# Side-chain replacements in a minibinder against adenylate kinase

The target was a bacterial adenylate kinase.

Target sequence: MRLIFLGPPGCGKGTQAQRIISDYRIPQISTGDLLRQAVRDKTALGKEAKKFMDRGELVPDEVVVGMVKERLLANDCKGGFLLDGFPRTVAQAEALDRTLQKMKLKLNAVVSIEVPDPEVVKRLAGRRTCPKCQAMYHVIFNPAQNQNVCDKCGSELYQRDDDQEDTIQARLEVYHRQTAPLIEYYQKQGLVKPVTGMGSIDEIYGRIRQALGDRAG

Starting minibinder sequence: MSEPTEDEVRRAKKVFDEFFEDLLMSGSLKIFPERFQAVLRYMMENKGNLSESQLRYLERYFQ

Co-folded model of the target and the binder:
Amino acid sequence: MRLIFLGPPGCGKGTQAQRIISDYRIPQISTGDLLRQAVRDKTALGKEAKKFMDRGELVPDEVVVGMVKERLLANDCKGGFLLDGFPRTVAQAEALDRTLQKMKLKLNAVVSIEVPDPEVVKRLAGRRTCPKCQAMYHVIFNPAQNQNVCDKCGSELYQRDDDQEDTIQARLEVYHRQTAPLIEYYQKQGLVKPVTGMGSIDEIYGRIRQALGDRAG
Amino acid sequence: MSEPTEDEVRRAKKVFDEFFEDLLMSGSLKIFPERFQAVLRYMMENKGNLSESQLRYLERYFQ
Repeated sequence: MRLIFLGPPGCGKGTQAQRIISDYRIPQISTGDLLRQAVRDKTALGKEAKKFMDRGELVPDEVVVGMVKERLLANDCKGGFLLDGFPRTVAQAEALDRTLQKMKLKLNAVVSIEVPDPEVVKRLAGRRTCPKCQAMYHVIFNPAQNQNVCDKCGSELYQRDDDQEDTIQARLEVYHRQTAPLIEYYQKQGLVKPVTGMGSIDEIYGRIRQALGDRAG
Repeated sequence: MSEPTEDEVRRAKKVFDEFFEDLLMSGSLKIFPERFQAVLRYMMENKGNLSESQLRYLERYFQ
């Protein structure tokens, strides 16, 4: 099973990805994993990518795609993989397609977890965190018993900077501008599987499995 | 151009940090809202809380 996951912040993509990788026994490959693995392994491509990034320069697509190819050749990718955060441009998507074709492989689906922007804002802006014990609360969906006081340790709860509404709106705008061309590119190939990210974890997972043509069902 | 508040700078830095690796691997700052870009320019010009690679990126972008 060879998948790409798309979804805005707060959509539950990480939770759904963990269930998919567990049930299909495939690795999750993120942007950070690509760079960290290539640098740790001291590959020629990893060294080259690091030089561009240290200079504040764009990493050439041939370097990025090359690191993806090296990662996909690992034994743990033989049963498939889940890509998260790659590709990020149509040019990279085209290069990925050429790489997969040379490997005699195809993507099975591009799963797009869809949550309306107002719901994303609601989910993230209402989060509260204990600075001492890291317990997580939500002012609507999982409130602390005493307003702004951690149930476990009594510390005052706070809202993380990245959970403030203006920050969330900027993250959403960046996400939509980055992903819209990718969705269009893969829709032309019939690969996009839109899945609503509303409801319980189990309901969303069921929709994903159904969209992937779950053989057990 | 109004000067950004401390909160605007802090939020802009947080989002820029979050997406900076992606920007270098395949992106463009053009996908960020115009006010956000203006705040990053302000941080660059005032040598704000930026890493060396972030500063070099912004200097090239706004040049």

All structures and binding outcomes here are in silico predictions from a model of the interface, not measurements.

## Glu21Lys and Ile31Leu

In the starting binder, Glu21 of helix 1 rested against the target's Met53. Ile31, in the following loop, touched the target's Val174 and Arg177 and made a backbone hydrogen bond to the latter.

The double mutant was predicted to bind about as tightly, so the starting design remained the current lead. Lys21 still touched Met53, while Leu31 kept the hydrogen bond and traded Val174 for Gln178. Contact with methionine needs no particular charge, which may explain why the reversal was tolerated.

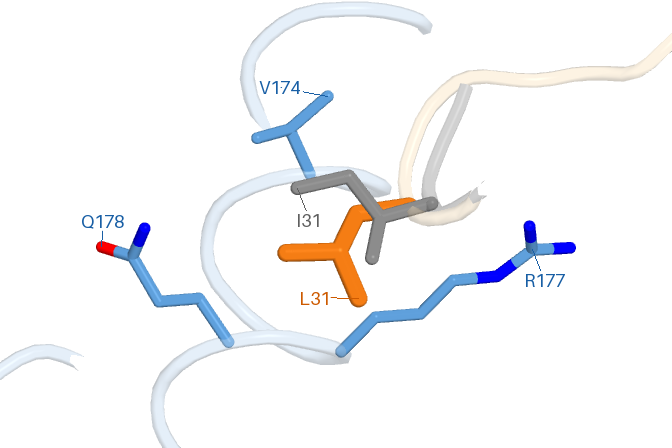
Ile31Leu beside the target's Val174, Arg177 and Gln178, with the old side chain gray, the new one orange and target residues blue. The close-ups each come from a single predicted structure, whose polar contacts are dashed; a bond that most other predictions lack is treated as absent in the text.

## Gly27Ala and Phe36Trp

The binder's loop residue Gly27 only grazed the target's Leu58, and Phe36 in helix 2 lay against the target's Ala170.

Together these replacements were predicted to improve binding, and both were carried forward. Ala27 settled against Leu58, Trp36 covered Thr167 as well as Ala170, and the binder's Lys14 gained contact with the target's Asp161. Both larger side chains probably buried more surface, but their contributions could not be separated.

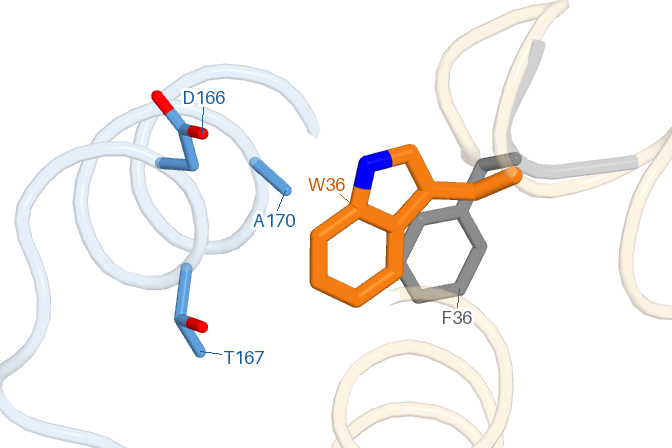
Phe36Trp with the target's Asp166, Thr167 and Ala170.

## Lys14Gly

Lys14, on the binder's helix 1, lay against the target's Asp161 and Asp162.

This mutant underperformed the current lead in silico and was dropped. Gly14 made no lasting contact with the target. The replacement removed a positive charge from beside an acidic patch, and glycine may also have loosened the helix.

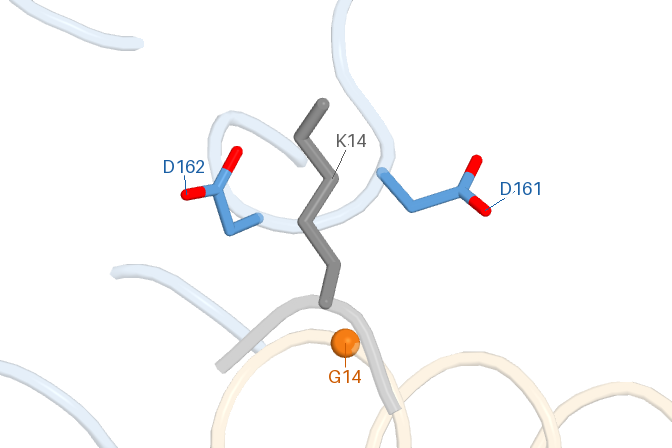
Lys14Gly near the target's Asp161 and Asp162.

## Ile31Asn

The binder's Ile31 presented a branched hydrocarbon to the target's Val174 and Arg177.

Asparagine was predicted to boost binding, and the mutant became the current lead. Asn31 touched the same residues. Elsewhere, the binder's Ser26 gained a hydrogen bond to the target's Asp61, while Lys14 lost Asp161 and Leu24 lost Glu57. The contacts offered no clear explanation, though a small polar amide may suit a loop beside arginine.

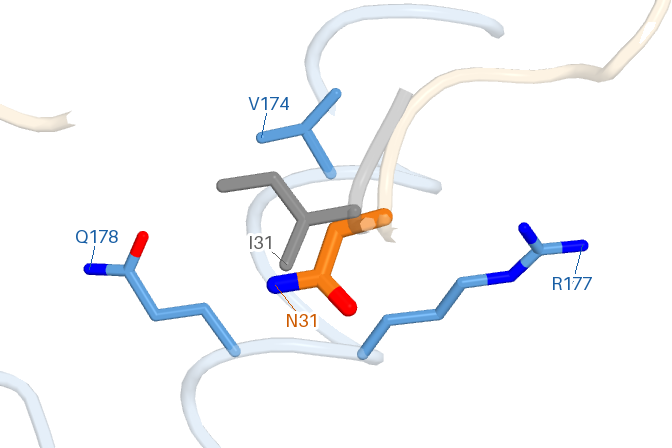
Ile31Asn with the target's Val174, Arg177 and Gln178.

## Asp22Lys and Lys30Glu

Asp22 in the binder's helix 1 formed a salt bridge with the target's Arg88. The loop residue Lys30 made a backbone hydrogen bond to the target's Arg177.

Reversing both charges was predicted to impair binding severely, and the mutant was discarded. The model could not place this binder reliably, so no new contacts could be read. A long, positive lysine facing Arg88 was a plausible cause, but Glu30 may have contributed.

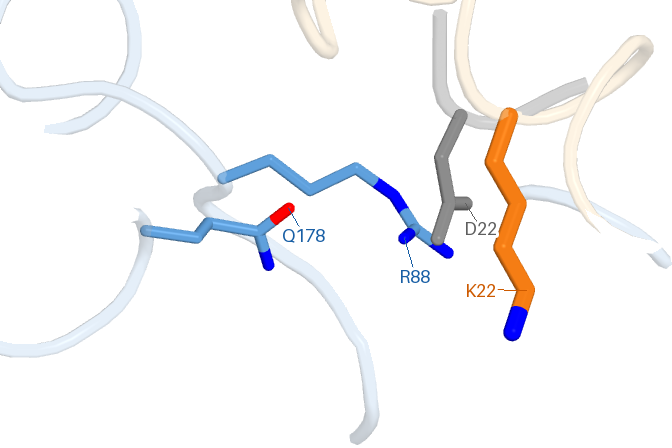
Asp22Lys with the target's Arg88 and Gln178.

## Ser26Gly

Ser26, at the start of the binder's loop, was hydrogen-bonded to the target's Asp61.

The glycine mutant was predicted to bind more tightly and took over as the current lead. Gly26 only brushed Arg88, Thr89 and Gln92. The binder's Leu24 regained Glu57 and Asn31 reached Gln178, although Arg11 lost packing against Gln164, as did Glu18 and Phe19 against Arg171. Glycine's backbone freedom may have helped the loop settle, outweighing the lost hydrogen bond.

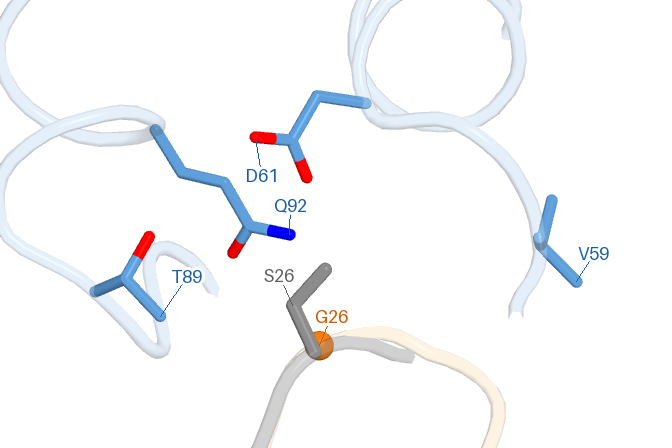
Ser26Gly among the target's Val59, Asp61, Thr89 and Gln92.

## Asn31Met

At this stage the binder's Asn31 sat against the target's Arg177 and Gln178.

Methionine was predicted to diminish binding, so asparagine stayed. Met31 touched the same residues and even added a backbone hydrogen bond to Arg177. The contacts therefore did not account for the decline, but a long nonpolar side chain may have been a poorer match for these polar neighbors.

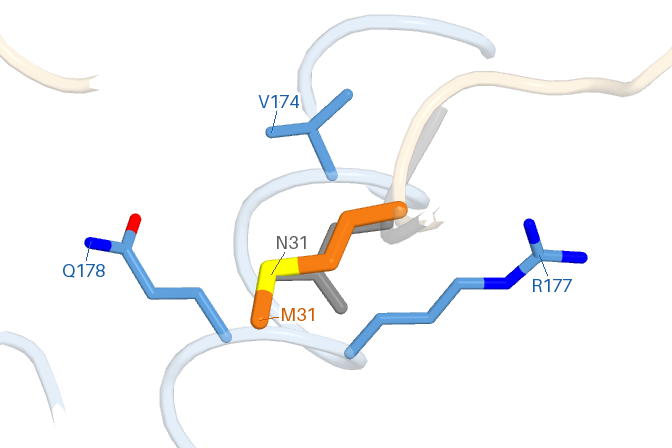
Asn31Met beside the target's Val174, Arg177 and Gln178.

## Phe19Tyr and Ala27Gly

Phe19 in the binder's helix 1 leaned on the target's Val174, while Ala27 in the loop now only skimmed the target's Arg88 and Gln178.

This mutant outperformed the current lead in silico and replaced it, returning position 27 to glycine. Tyr19 touched both Arg171 and Val174, whereas Gly27 remained peripheral. The binder's Glu34 formed a salt bridge with Arg177 but also approached the like-charged Glu173. Val15 lost contact with Arg171, and Arg60 lost its salt bridge to Glu57. Tyrosine's polar-tipped ring may suit a site between valine and arginine, though neither replacement was tested alone.

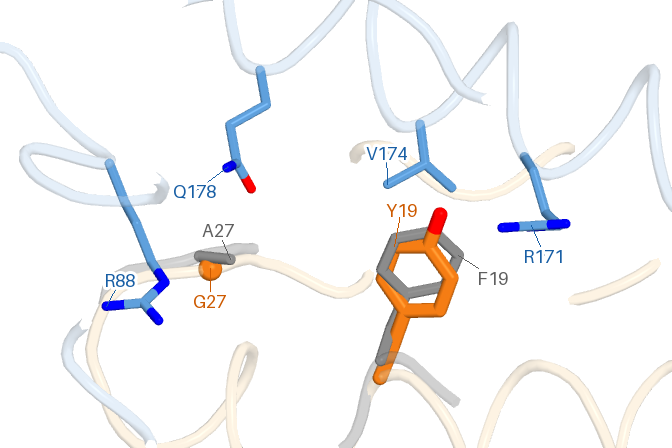
Phe19Tyr and Ala27Gly with the target's Arg88, Arg171, Val174 and Gln178.

## Glu6Pro

Glu6, near the beginning of the binder's helix 1, had no persistent contact with the target.

Predicted binding was essentially unchanged, and the replacement was not kept. Pro6 also stayed clear of the target, while the binder's Met25 gained Leu35 and Glu34 moved away from Glu173. Proline is often tolerated in a helix's first turn, which probably applied here.

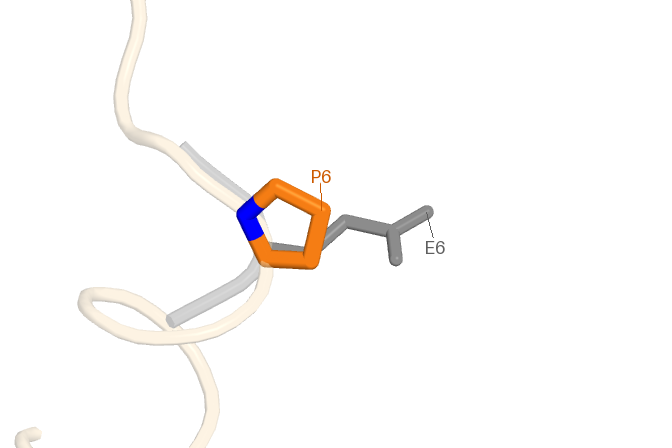
Glu6Pro, with no target residue close enough to be drawn.

## Val39Ile

Val39 in the binder's helix 2 made no regular contact with the target.

Isoleucine was predicted to improve binding and was adopted into the current lead. Ile39 did not engage the target either, and the only new contact was between the binder's Arg11 and the target's Asp161. Any benefit was presumably indirect, perhaps from better packing within the binder.

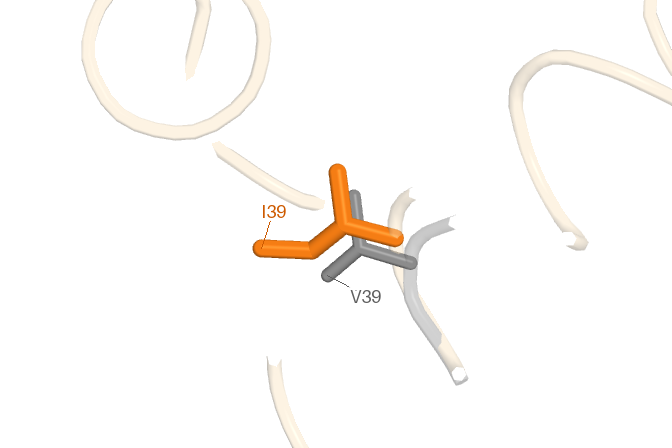
Val39Ile, with no target residue near enough to show.

## Asn31Val

In the current lead, the binder's Asn31 touched the target's Val174, Arg177 and Gln178.

The valine mutant was predicted to bind more weakly and was set aside. Val31 no longer reached Gln178. The binder's Ser53 gained Asp54, but Met25 lost its backbone hydrogen bond to Arg88, Tyr57 left Leu58, and Arg60 lost its hydrogen bond to the Gly56 backbone. Since valine is about the size of asparagine, polarity or backbone preference seemed more relevant than bulk.

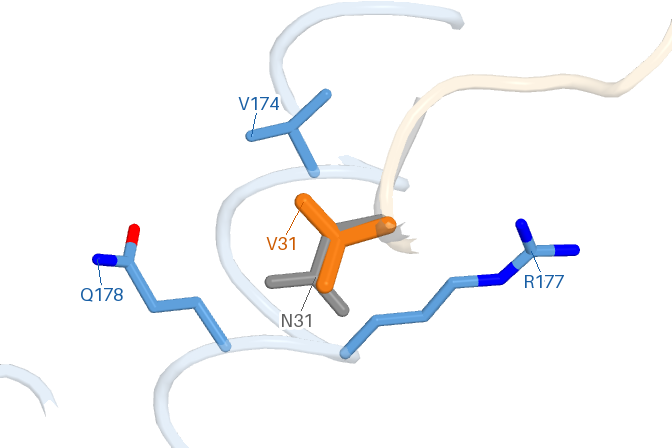
Asn31Val with the target's Val174, Arg177 and Gln178.

## Arg11Thr and Tyr57Asn

Arg11 in the binder's helix 1 lay along the target's Asp161 and Gln164 and formed a salt bridge with Asp166. Tyr57 in helix 3 rested on the target's Leu58.

The pair underperformed by a wide margin in silico, and neither was kept. Thr11 touched only Thr167. Asn57 shifted to Gly56 and hydrogen-bonded to its backbone. The binder's Ser53 also gained hydrogen bonds to the target's backbone, while Met25 lost its bond to Arg88. The new polar contacts apparently could not make up for the missing charge and aromatic ring, though either loss might have dominated.

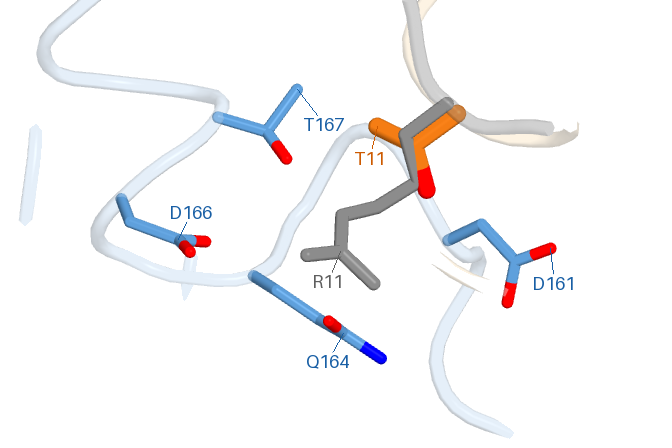
Arg11Thr near the target's Asp161, Gln164, Asp166 and Thr167.

## Ser53Thr

Ser53 in the binder's helix 3 made only glancing contact with the target's Met53, Asp54 and Gly56.

Threonine left predicted binding about the same, and the current lead stood. Thr53 packed against Asp54, and the binder's Arg56 gained a hydrogen bond to that residue's backbone. However, Tyr57 lost Leu58 and Arg60 lost its bond to Gly56, so gains and losses may have canceled.

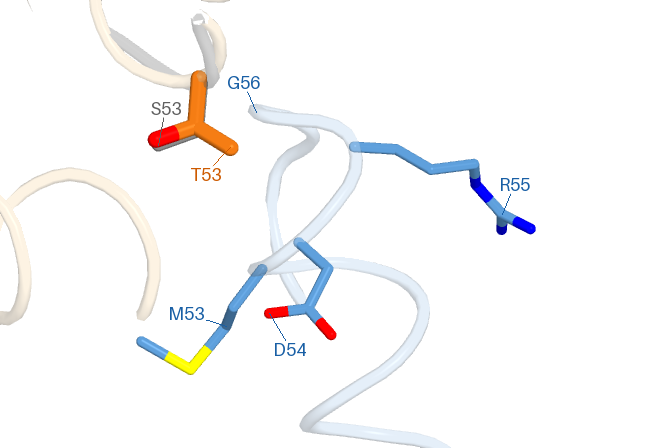
Ser53Thr with the target's Met53, Asp54, Arg55 and Gly56.

## Leu24Pro

Leu24, near the end of the binder's helix 1, nestled against the target's Met53, Gly56 and Glu57. Its backbone was hydrogen-bonded to that of the target's Val59.

Proline was predicted to diminish binding sharply and was not retained. Pro24 kept Met53 and the backbone bond but lost Gly56 and Glu57. Other helix 1 contacts rearranged, with some gains but the loss of the salt bridge from the binder's Glu18 to Arg171. Proline probably filled the site less well and distorted the helix.

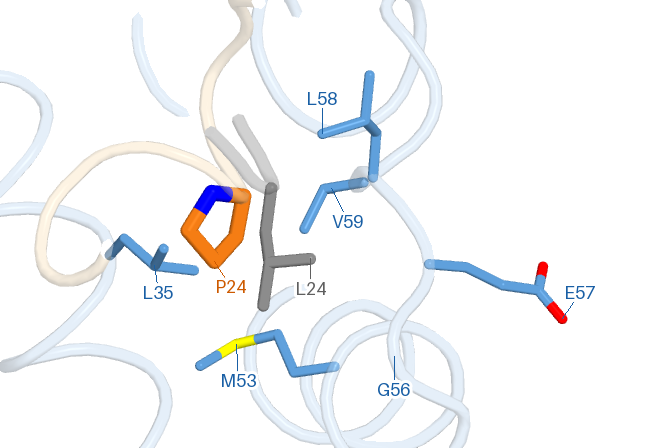
Leu24Pro among the target's Leu35, Met53, Gly56, Glu57, Leu58 and Val59.

## Asp22Tyr

The binder's Asp22 packed against the target's Arg88 and paired with its charge.

This mutant was predicted to bind far more weakly, so aspartate remained. Tyr22 still touched Arg88 but could not form the salt bridge, and the binder's Tyr57 lost Leu58. The missing charge, the bulky ring or both could have been responsible.

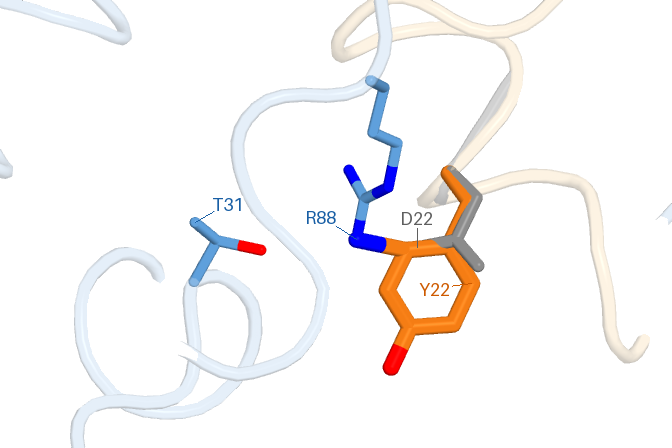
Asp22Tyr beside the target's Thr31 and Arg88.

## Asn31Leu

The binder's Asn31 again started out against the target's Val174, Arg177 and Gln178.

Leucine was predicted to impair binding and was left out. Leu31 kept all these neighbors and added a backbone hydrogen bond to Arg177, while the binder's Tyr57 lost Leu58. Asparagine had now outperformed isoleucine, methionine, valine and leucine in silico, suggesting a preference for its polarity or loop geometry that contacts alone did not reveal.

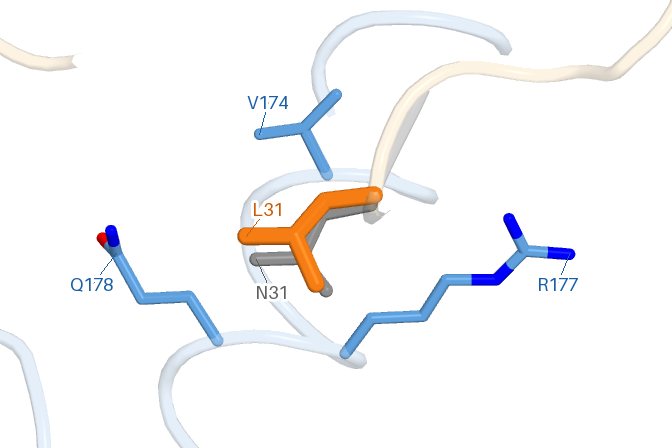
Asn31Leu with the target's Val174, Arg177 and Gln178.

## Asp22Ser

Asp22 still supplied the binder's salt bridge to the target's Arg88.

With serine, predicted binding hardly changed, and the current lead was retained. Ser22 touched Arg88 without a salt bridge, while the binder's Met25 lost its bond to Arg88 and Tyr57 lost Leu58. The charge pair thus appeared dispensable. Bulk became the likelier explanation for the tyrosine result, and length or positive charge may have mattered in the lysine double mutant.

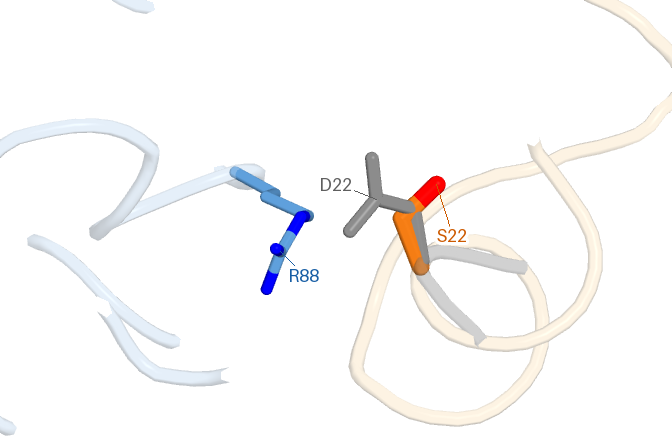
Asp22Ser beside the target's Arg88.

## Glu18Ala

Glu18 in the binder's helix 1 formed a salt bridge with the target's Arg171 but also lay near the like-charged Asp162.

The alanine mutant underperformed in silico and was not carried forward. Ala18 had no stable target contact. The binder's Lys14 switched its salt bridge from Asp162 to Asp161 and Ser53 gained Asp54, while Met25 lost its bond to Arg88 and Tyr57 lost Leu58. Attraction to Arg171 had probably outweighed repulsion from Asp162.

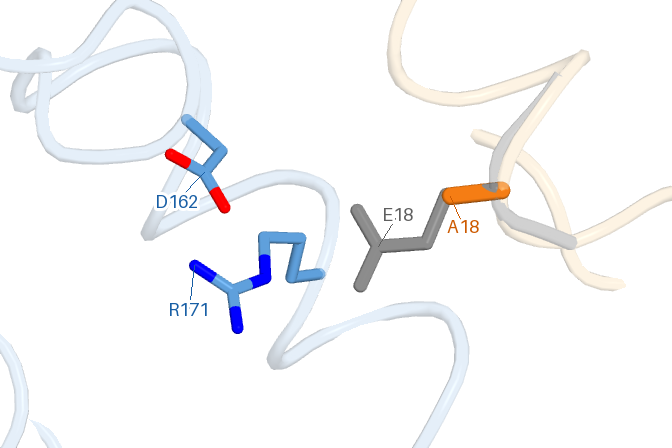
Glu18Ala with the target's Asp162 and Arg171.

## The resulting design and what the predictions favored

The best design was the Val39Ile mutant, which also carried Phe19Tyr, Ser26Gly, Ile31Asn and Phe36Trp. It was predicted to bind far more tightly than the starting binder, with a confidently modelled interface.

Final sequence: MSEPTEDEVRRAKKVFDEYFEDLLMGGSLKNFPERWQAILRYMMENKGNLSESQLRYLERYFQ

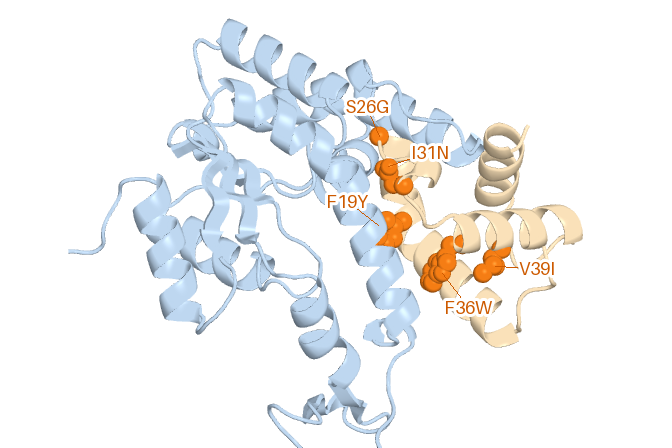
The whole final complex, with the target pale blue, the binder pale orange and side chains that differ from the start as orange spheres.

The predictions favored charge complementarity along the binder's helix 1. Arg10, Arg11 and Lys14 paired with the target's Asp161, Asp166 and Asp162, respectively, and Glu18 paired with Arg171. Position 22 accepted a small polar residue beside the target's Arg88, with or without a negative charge.

Nonpolar contact came from the binder's Leu24, against the target's Met53, Gly56 and Glu57, and from Met25, against Thr31, Leu35, Met53 and Val64. Aromatic binder residues covered another surface, with Tyr19 on Arg171 and Val174, Phe32 on Val174, and Trp36 on Thr167 and Ala170. In helix 3, Tyr57 met Leu58 and Arg60 paired with Glu57. Several of these residues were never varied alone, so their roles remained inferences.

In the binder's loop, the predictions favored glycine at 26 and asparagine at 31, and away from the interface they favored isoleucine at 39. They argued against stripping the charged side chains at 14 or 18, a bulky residue at 22, proline at 24 and aliphatic side chains at 31. They also disfavored reversing the charges at 22 and 30 together, or replacing Arg11 and Tyr57 together with small neutral residues.